The target was a CheW-like domain-containing protein from Massilia.

Target sequence: MRSFDNADPNLTYSAMFAPMRFLRVQALGAELAFDAASLCDLLDLADTHAPVRFGRGLVMFYESRIIPLVDYRSPPSRGTALTGAQLVIAQVQRRRFALVVDCIKEQVSVDYAEICVPERALADWCPAYLVGCIWREGSEVYLIDLERLLGPAIRTYLNPSK

Starting binder sequence: MLEEEFLKAVENGEETEELSEKLAEMLQELAKEDPEAYEEFFQVIATVTQDEYDEKMKEAIKDFFRKYKKFKKKKQ

A model of the two together, with the target as the first chain:
Amino acid sequence: MRSFDNADPNLTYSAMFAPMRFLRVQALGAELAFDAASLCDLLDLADTHAPVRFGRGLVMFYESRIIPLVDYRSPPSRGTALTGAQLVIAQVQRRRFALVVDCIKEQVSVDYAEICVPERALADWCPAYLVGCIWREGSEVYLIDLERLLGPAIRTYLNPSK
Amino acid sequence: MLEEEFLKAVENGEETEELSEKLAEMLQELAKEDPEAYEEFFQVIATVTQDEYDEKMKEAIKDFFRKYKKFKKKKQ
């Protein structure tokens, strides 16, 4: 039995009174939208100091603080030089991250009523951080919960078992 | 001293890129010679909350410089 019905109505009734704000990006091989409430800043790497490699990890300085950098660009770009890269500064669970994306697009307002479940695509790919999708300009845009996206990374560093 | 300059920058929120580049150079050097000390410092960076940043980062910087001085002990 599929549990696709209203098993995940995580949207509250109050969401029907105000549109939700998201930032469209291209990352992780798809058109995504990050919840704007989790975002602190948008940066072009050309206008900032280069990220610093700390062993196998990357960090950058943001507002006089050192934060980790996570590369969410689509293959084959992921892991390559960050020249011309665009960054999204996010804060989740009171921790800040610099997220490298393929490109930053525009903010969009999303009404609850336009949120869909991407049925066929989800049969083969159903990540926990995906909360729904919307259609913009003929493209499916996946709505992303940044706390769920970054939560595994946070847990890995806090509890670094093999 | 570089340690004192860095601690003051963290406390006042006025870190410069030059100090940050110096720290990165020292971390790269330490990562080659004492990978565990590097991993401990990076773990703090990767997990610190913004509420605790000043306190945790100051502690991490002091611990980092203590280990770095032991690595360089014969120089001074």

The structures and binding effects described here are model predictions, so experiments might show something different.

The first variant combined A46E and D54A. In the starting binder, Ala46 on helix 3 rested against target Tyr157, and Asp54 on helix 4 formed a salt bridge with target Arg65. The pair probably impaired binding severely, according to the prediction. The binder could no longer be placed reliably on the target. Crowding a charge against an aromatic ring and removing a salt bridge could each have been costly, but their effects were not separable.

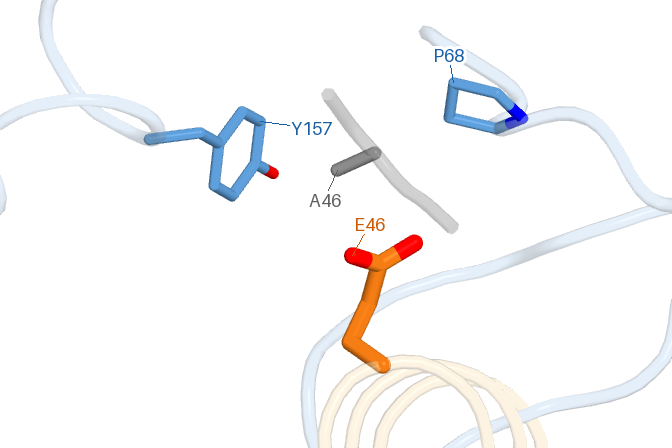
A46E overlaid on the earlier pose near target Pro68 and Tyr157, with the old side chain gray, the new one orange and target residues blue. In every panel, a dashed line is a polar contact in that particular model; the text counts only contacts that most of the models share.

Next came E39L and T47I, both on helix 3. Binder Glu39 only grazed target Arg56, while Thr47 made a backbone hydrogen bond to target Arg95 and lay against Tyr157 and Leu158. With these installed, the design was predicted to be a far inferior binder. No dependable complex emerged. Both substitutions traded a polar side chain for a hydrophobic one, and either could have been responsible.

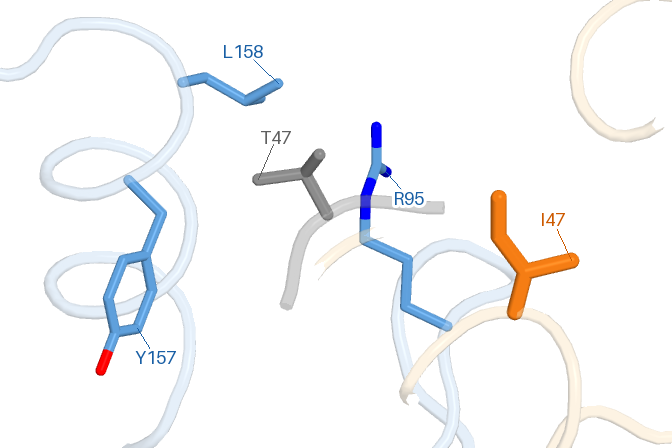
T47I overlaid on the earlier pose, with target Arg95, Tyr157 and Leu158.

A24I enlarged a helix 2 alanine that touched target Val52. Following this substitution, predicted binding was essentially unaltered, and the starting design remained the running best. Ile24 still met Val52, while binder Gly13 lost its backbone hydrogen bond to target Ser64. The site apparently had room for a larger hydrophobic group without rewarding it.

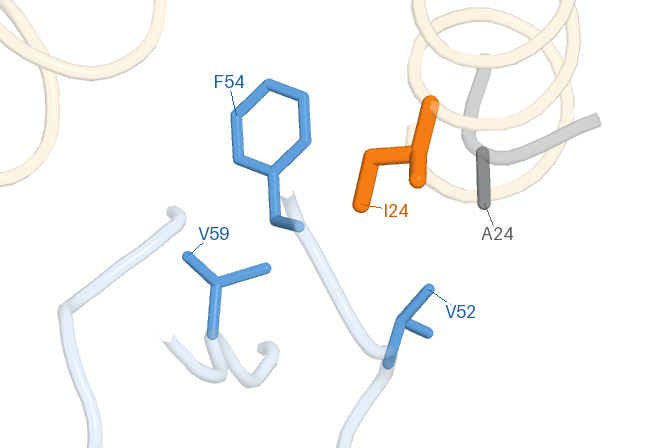
A24I beside target Val52, Phe54 and Val59.

Q50E changed a helix 4 glutamine that hydrogen-bonded to target Arg65 through both side chain and backbone, paired its backbone with that of Arg94, and leaned on Arg96. Introduced into the binder, it gave a lower predicted affinity. The binding geometry became uncertain. Glutamate might seem a natural partner for these arginines, but it cannot donate hydrogen bonds as an amide does and is costlier to strip of water, which may have outweighed the attraction.

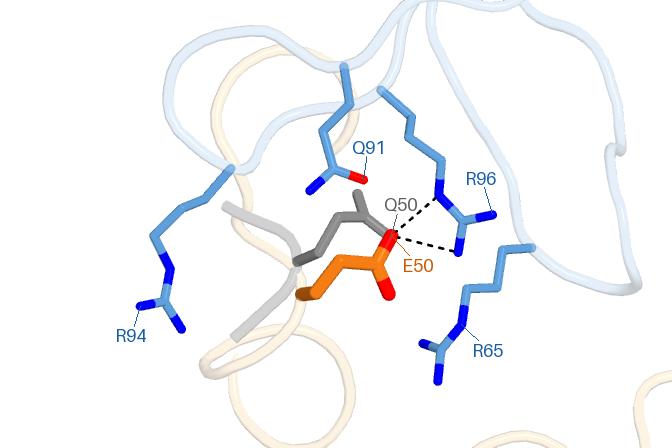
Q50E among target Arg65, Gln91, Arg94 and Arg96.

E21Y was then paired with Y53E. Binder Glu21 had no consistent partner, whereas Tyr53 lay against target Arg65 and hydrogen-bonded to the backbone of Ile66. Together the substitutions were expected to impair binding greatly. The model found no convincing placement. Loss of the tyrosine's contacts was a plausible cause, although the new ring at position 21 could not be excluded.

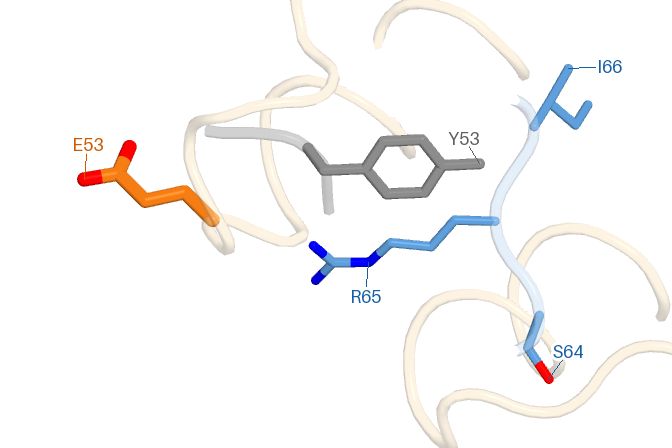
Y53E overlaid on the earlier pose, with target Ser64, Arg65 and Ile66.

Q28E altered a helix 2 residue that only brushed target Arg53 and Phe54. With it in place, the binder was predicted to be much weaker. Its position on the target was unresolved, and the glutamine's faint contacts did not explain so large an effect.

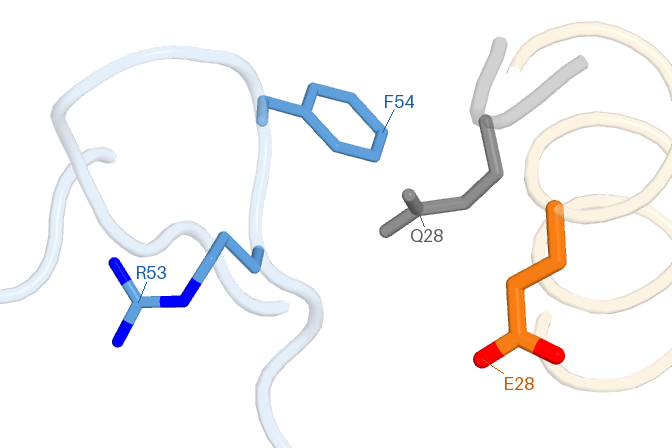
Q28E near target Arg53 and Phe54.

D54W replaced the binder aspartate that paired with target Arg65. After this substitution, computed binding was sharply reduced. No trustworthy arrangement remained to inspect. Tryptophan is bulky and uncharged, and since the earlier variant containing D54A also fared badly, loss of the salt bridge was a reasonable common explanation.

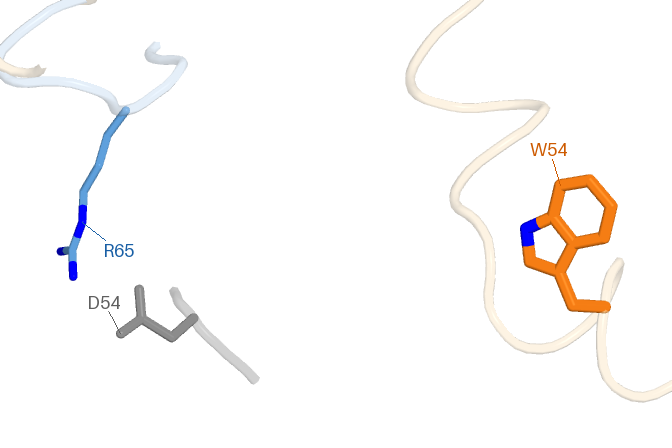
D54W overlaid on the earlier pose, with target Arg65.

Another variant joined E14G to Q28S. Binder Glu14, in a loop, made glancing contact with target Ser64, much as Gln28 did with target Arg53 and Phe54. The pair left the modelled affinity badly compromised. The complex was poorly defined. Glycine may have loosened the loop, or Gln28 may have mattered in a way its contacts did not reveal, as Q28E had suggested.

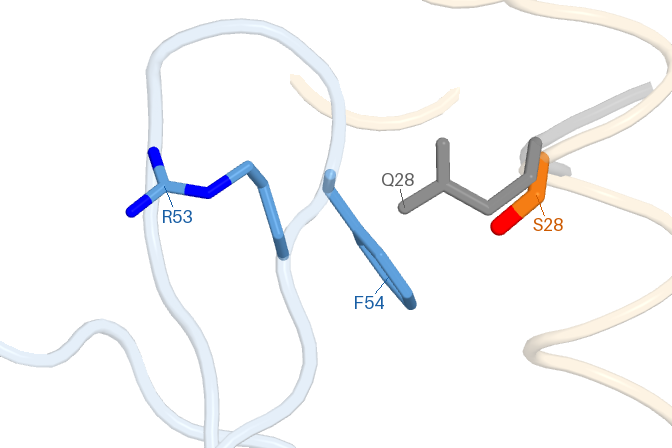
Q28S overlaid on the earlier pose, with target Arg53 and Phe54.

F42L changed a helix 3 phenylalanine that sat against target Gly57, Val59 and Tyr157. By the prediction, it probably weakened binding a great deal. The variant had no reliable docked position. Glycine leaves the target's backbone exposed, and a broad, flat ring likely covered that surface better than the smaller, branched leucine could.

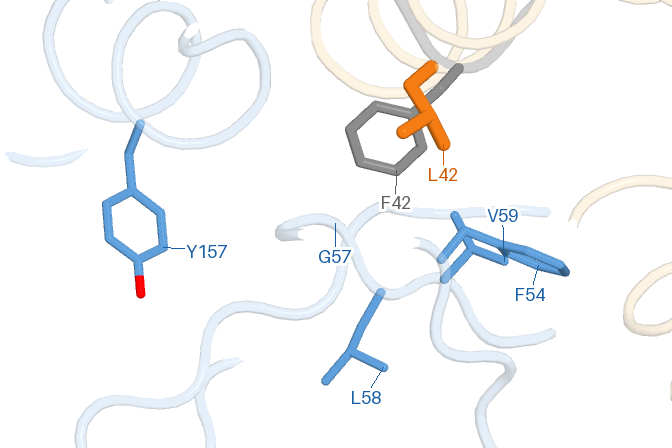
F42L with target Phe54, Gly57, Leu58, Val59 and Tyr157.

E15F changed a binder loop residue that lay against target Phe61 and Ser64. With E15F installed, the design was predicted to be a superior binder, and it became the running best. Phe15 contacted target Phe61 and Ile66, a hydrophobic patch that presumably suited a ring better than a carboxylate. Elsewhere, binder Leu23 and Ala24 reached target Phe54 and binder Tyr38 hydrogen-bonded to the backbone of target Arg56, while binder Ile45 lost touch with target Ile67.

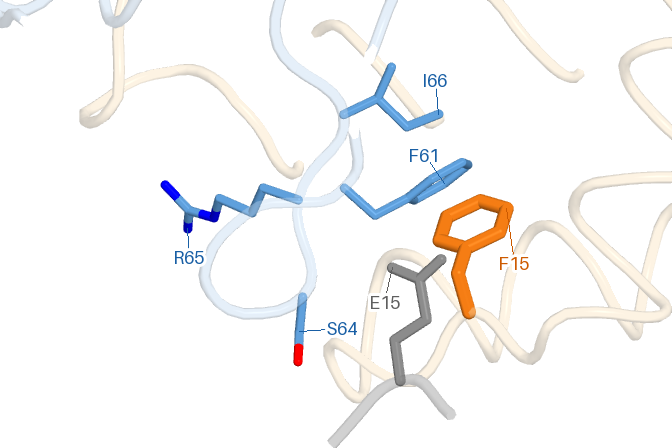
E15F with target Phe61, Ser64, Arg65 and Ile66.

F15I then exchanged that ring, seated on target Phe61 and Ile66, for an aliphatic side chain. Following the exchange, predicted binding fell far below that of the running best. The binder's placement became doubtful. Hydrophobicity alone seemed insufficient at position 15, where the reach or flat face of phenylalanine probably counted.

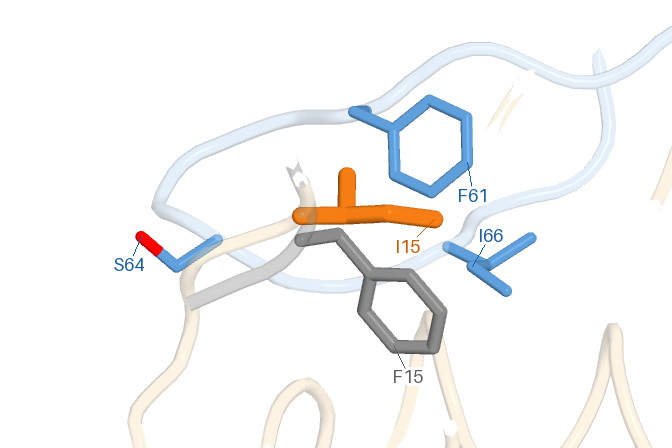
F15I overlaid on the earlier pose, with target Phe61, Ser64 and Ile66.

A46L lengthened a helix 3 alanine that, in the running best, only skimmed target Pro68 and Phe97. Introduced into the binder, it gave an improved computed affinity and was carried forward with E15F. Leu46 settled against Pro68, probably filling space that alanine had left open. A nonpolar side chain suited the proline ring, which may also bear on the earlier result with A46E, though that variant had lost Asp54 too.

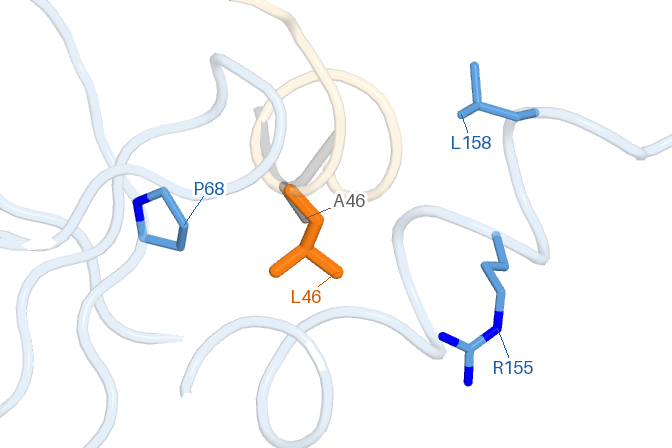
A46L with target Pro68, Arg155 and Leu158.

D51W and Y53W were tried together on helix 4. Binder Asp51 formed a salt bridge with target Arg94, and Tyr53 still engaged target Arg65 and the Ile66 backbone. The double substitution was expected to impair binding heavily. No credible complex was obtained. It removed both a carboxylate and a hydroxyl while adding bulk, so the loss could not be assigned to either position.

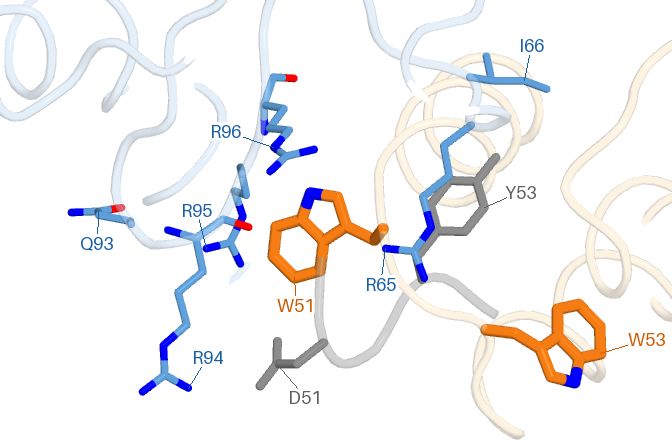
D51W and Y53W overlaid on the earlier pose, with target Arg65, Ile66 and Gln93 through Arg96.

Y38Q replaced a helix 3 tyrosine that covered target Phe54 and Gly55 and hydrogen-bonded to the backbone of Phe54, Arg56 and Gly57. With it installed, the design was predicted to be a roughly equivalent binder, so the running best stood. Gln38 kept the packing but not the hydrogen bonds. New contacts, from binder Phe41 to target Phe54 and from binder Ile45 to target Ile67, may have compensated.

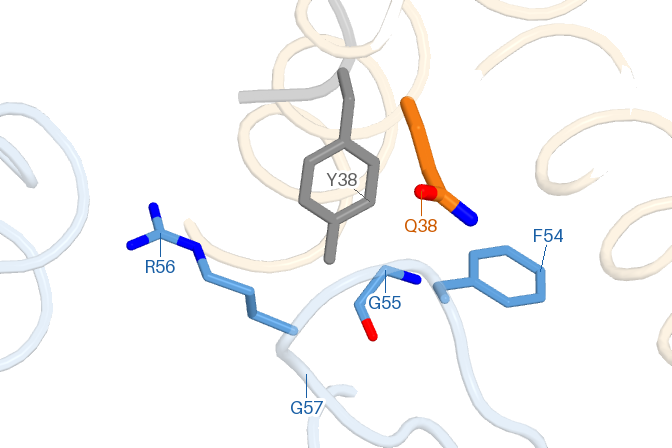
Y38Q with target Phe54, Gly55, Arg56 and Gly57.

The next variant combined S20F with Y38Q. Binder Ser20, on helix 2, touched target Phe61, while Tyr38 held the target stretch from Phe54 to Gly57. Following these substitutions, predicted binding was greatly enhanced, and both entered the running best. Phe20 spread across target His49, Val52, Val59, Met60, Phe61 and Ile66. Gln38 lay against target Phe54 and Gly55 and hydrogen-bonded to the backbone of Arg53 and Gly55.

Nearby, binder Glu17 gained contact with target His49 and Phe61, and binder Glu21 hydrogen-bonded to that histidine, although binder Gly13 and Leu23 lost their respective links to target Ser64 and Phe54. Because Y38Q alone had changed little, the gain most likely came from Phe20 filling a largely hydrophobic site that serine could not span. Some cooperation between the substitutions remained possible.

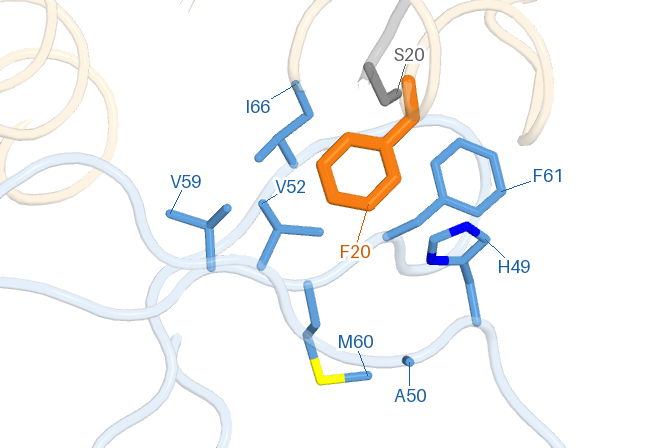
S20F among target His49, Ala50, Val52, Val59, Met60, Phe61 and Ile66.

F41I altered a helix 3 residue whose ring met target Phe54. Introduced into the running best, it gave a much poorer predicted affinity. Ile41 made no lasting contact, and the binder shifted. Its Gln38 lost hold of target Arg53 and Phe54, and its Glu21 no longer rested on target His49. New contacts appeared, from binder Glu14 and Phe15 to target Ser64 and from binder Gln43 to target Pro160, but evidently did not compensate. The meeting of aromatic rings probably helped to keep the binder seated.

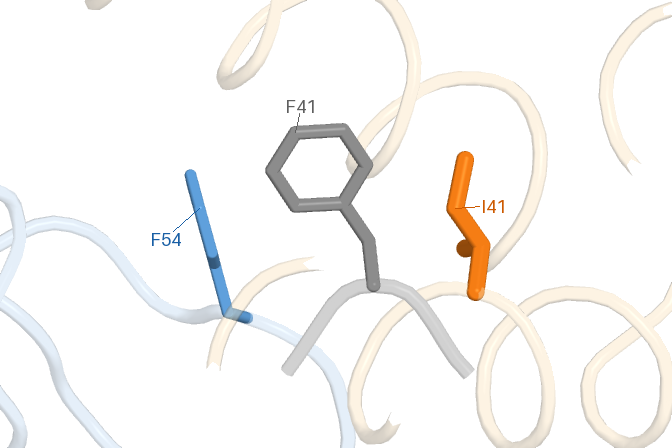
F41I beside target Phe54.

F42W was combined with Y53E. Binder Phe42 now lay over target Phe54, Gly57 and Val59, and Tyr53 retained its contacts with target Arg65 and Ile66. In the prediction, the pair probably damaged binding severely. The binder had no well-defined placement. Tryptophan may have been too large, but Y53E had already appeared in another poorly performing pair, so F42W could not be judged on its own.

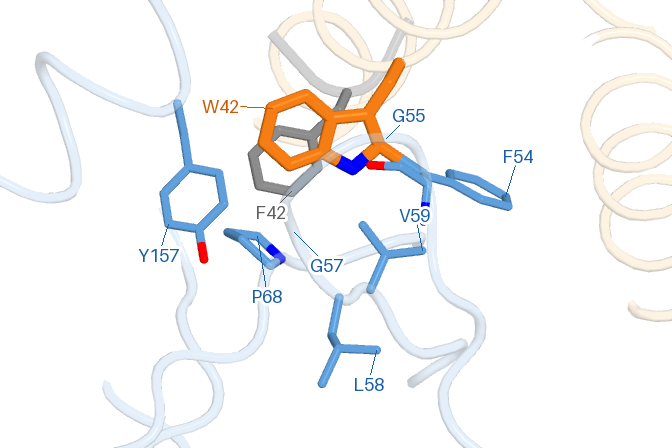
F42W with target Phe54, Gly57, Val59, Pro68 and Tyr157.

Y53F removed just the hydroxyl from the binder tyrosine that lay on target Arg65 and hydrogen-bonded to the Ile66 backbone. With Y53F installed, the design was predicted to be an inferior binder. Phe53 preserved the contact with Arg65 but lost the hydrogen bond, suggesting that the hydroxyl contributed something the ring alone could not.

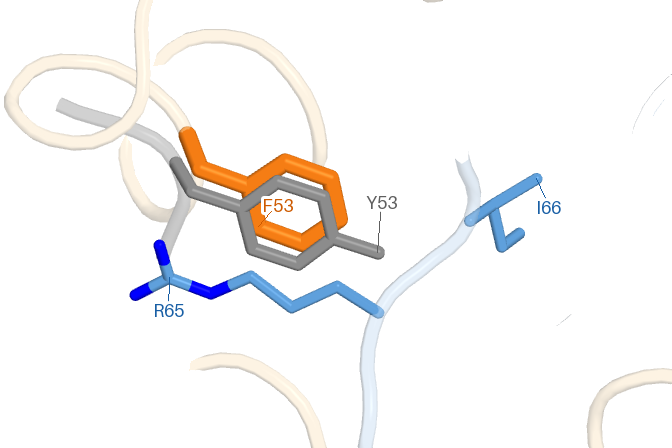
Y53F beside target Arg65 and Ile66.

The best design overall carried E15F, S20F, Y38Q and A46L. It was predicted to bind far better than the starting design, and its interface was modelled with confidence.

Final binder sequence: MLEEEFLKAVENGEFTEELFEKLAEMLQELAKEDPEAQEEFFQVILTVTQDEYDEKMKEAIKDFFRKYKKFKKKKQ

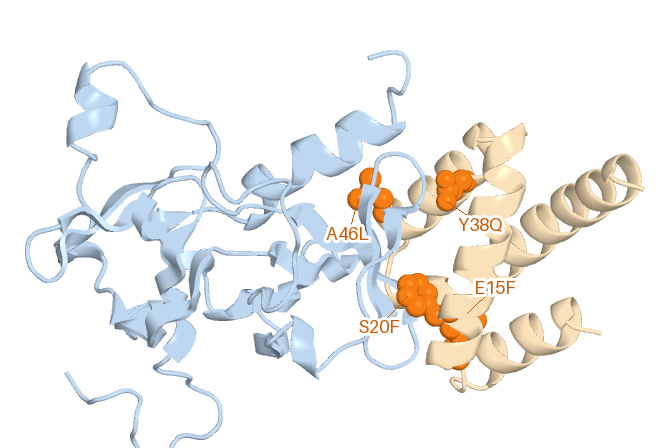
The whole final complex, with the target pale blue, the binder pale orange and the side chains that differ from the start as orange spheres.

Taken together, the predictions favored a binder that covered the target's hydrophobic strands with aromatic rings. Binder Phe15 and Phe20 served the patch around target Phe61 and Ile66, binder Phe41 met target Phe54, and binder Phe42 lay across target Phe54, Gly57 and Val59. Leucine was preferred to alanine at binder position 46, against target Pro68. There was more latitude at position 24, which accepted alanine or isoleucine, and at position 38, which accepted tyrosine or glutamine.

Facing the target's arginines, the predictions favored specific polar groups on helix 4: a neutral amide at position 50, a tyrosine at 53 to reach the backbone of target Ile66, and an aspartate at 54 for target Arg65. Binder Asp51 and Thr47, which engaged target Arg94 and Arg95 respectively, also seemed worth keeping, though each was changed only alongside another residue. The changes to avoid were trading the rings at 15, 41 or 42 for branched aliphatic side chains, turning Gln28 or Gln50 into glutamate, removing the hydroxyl of Tyr53, and giving up the salt bridge made by Asp54.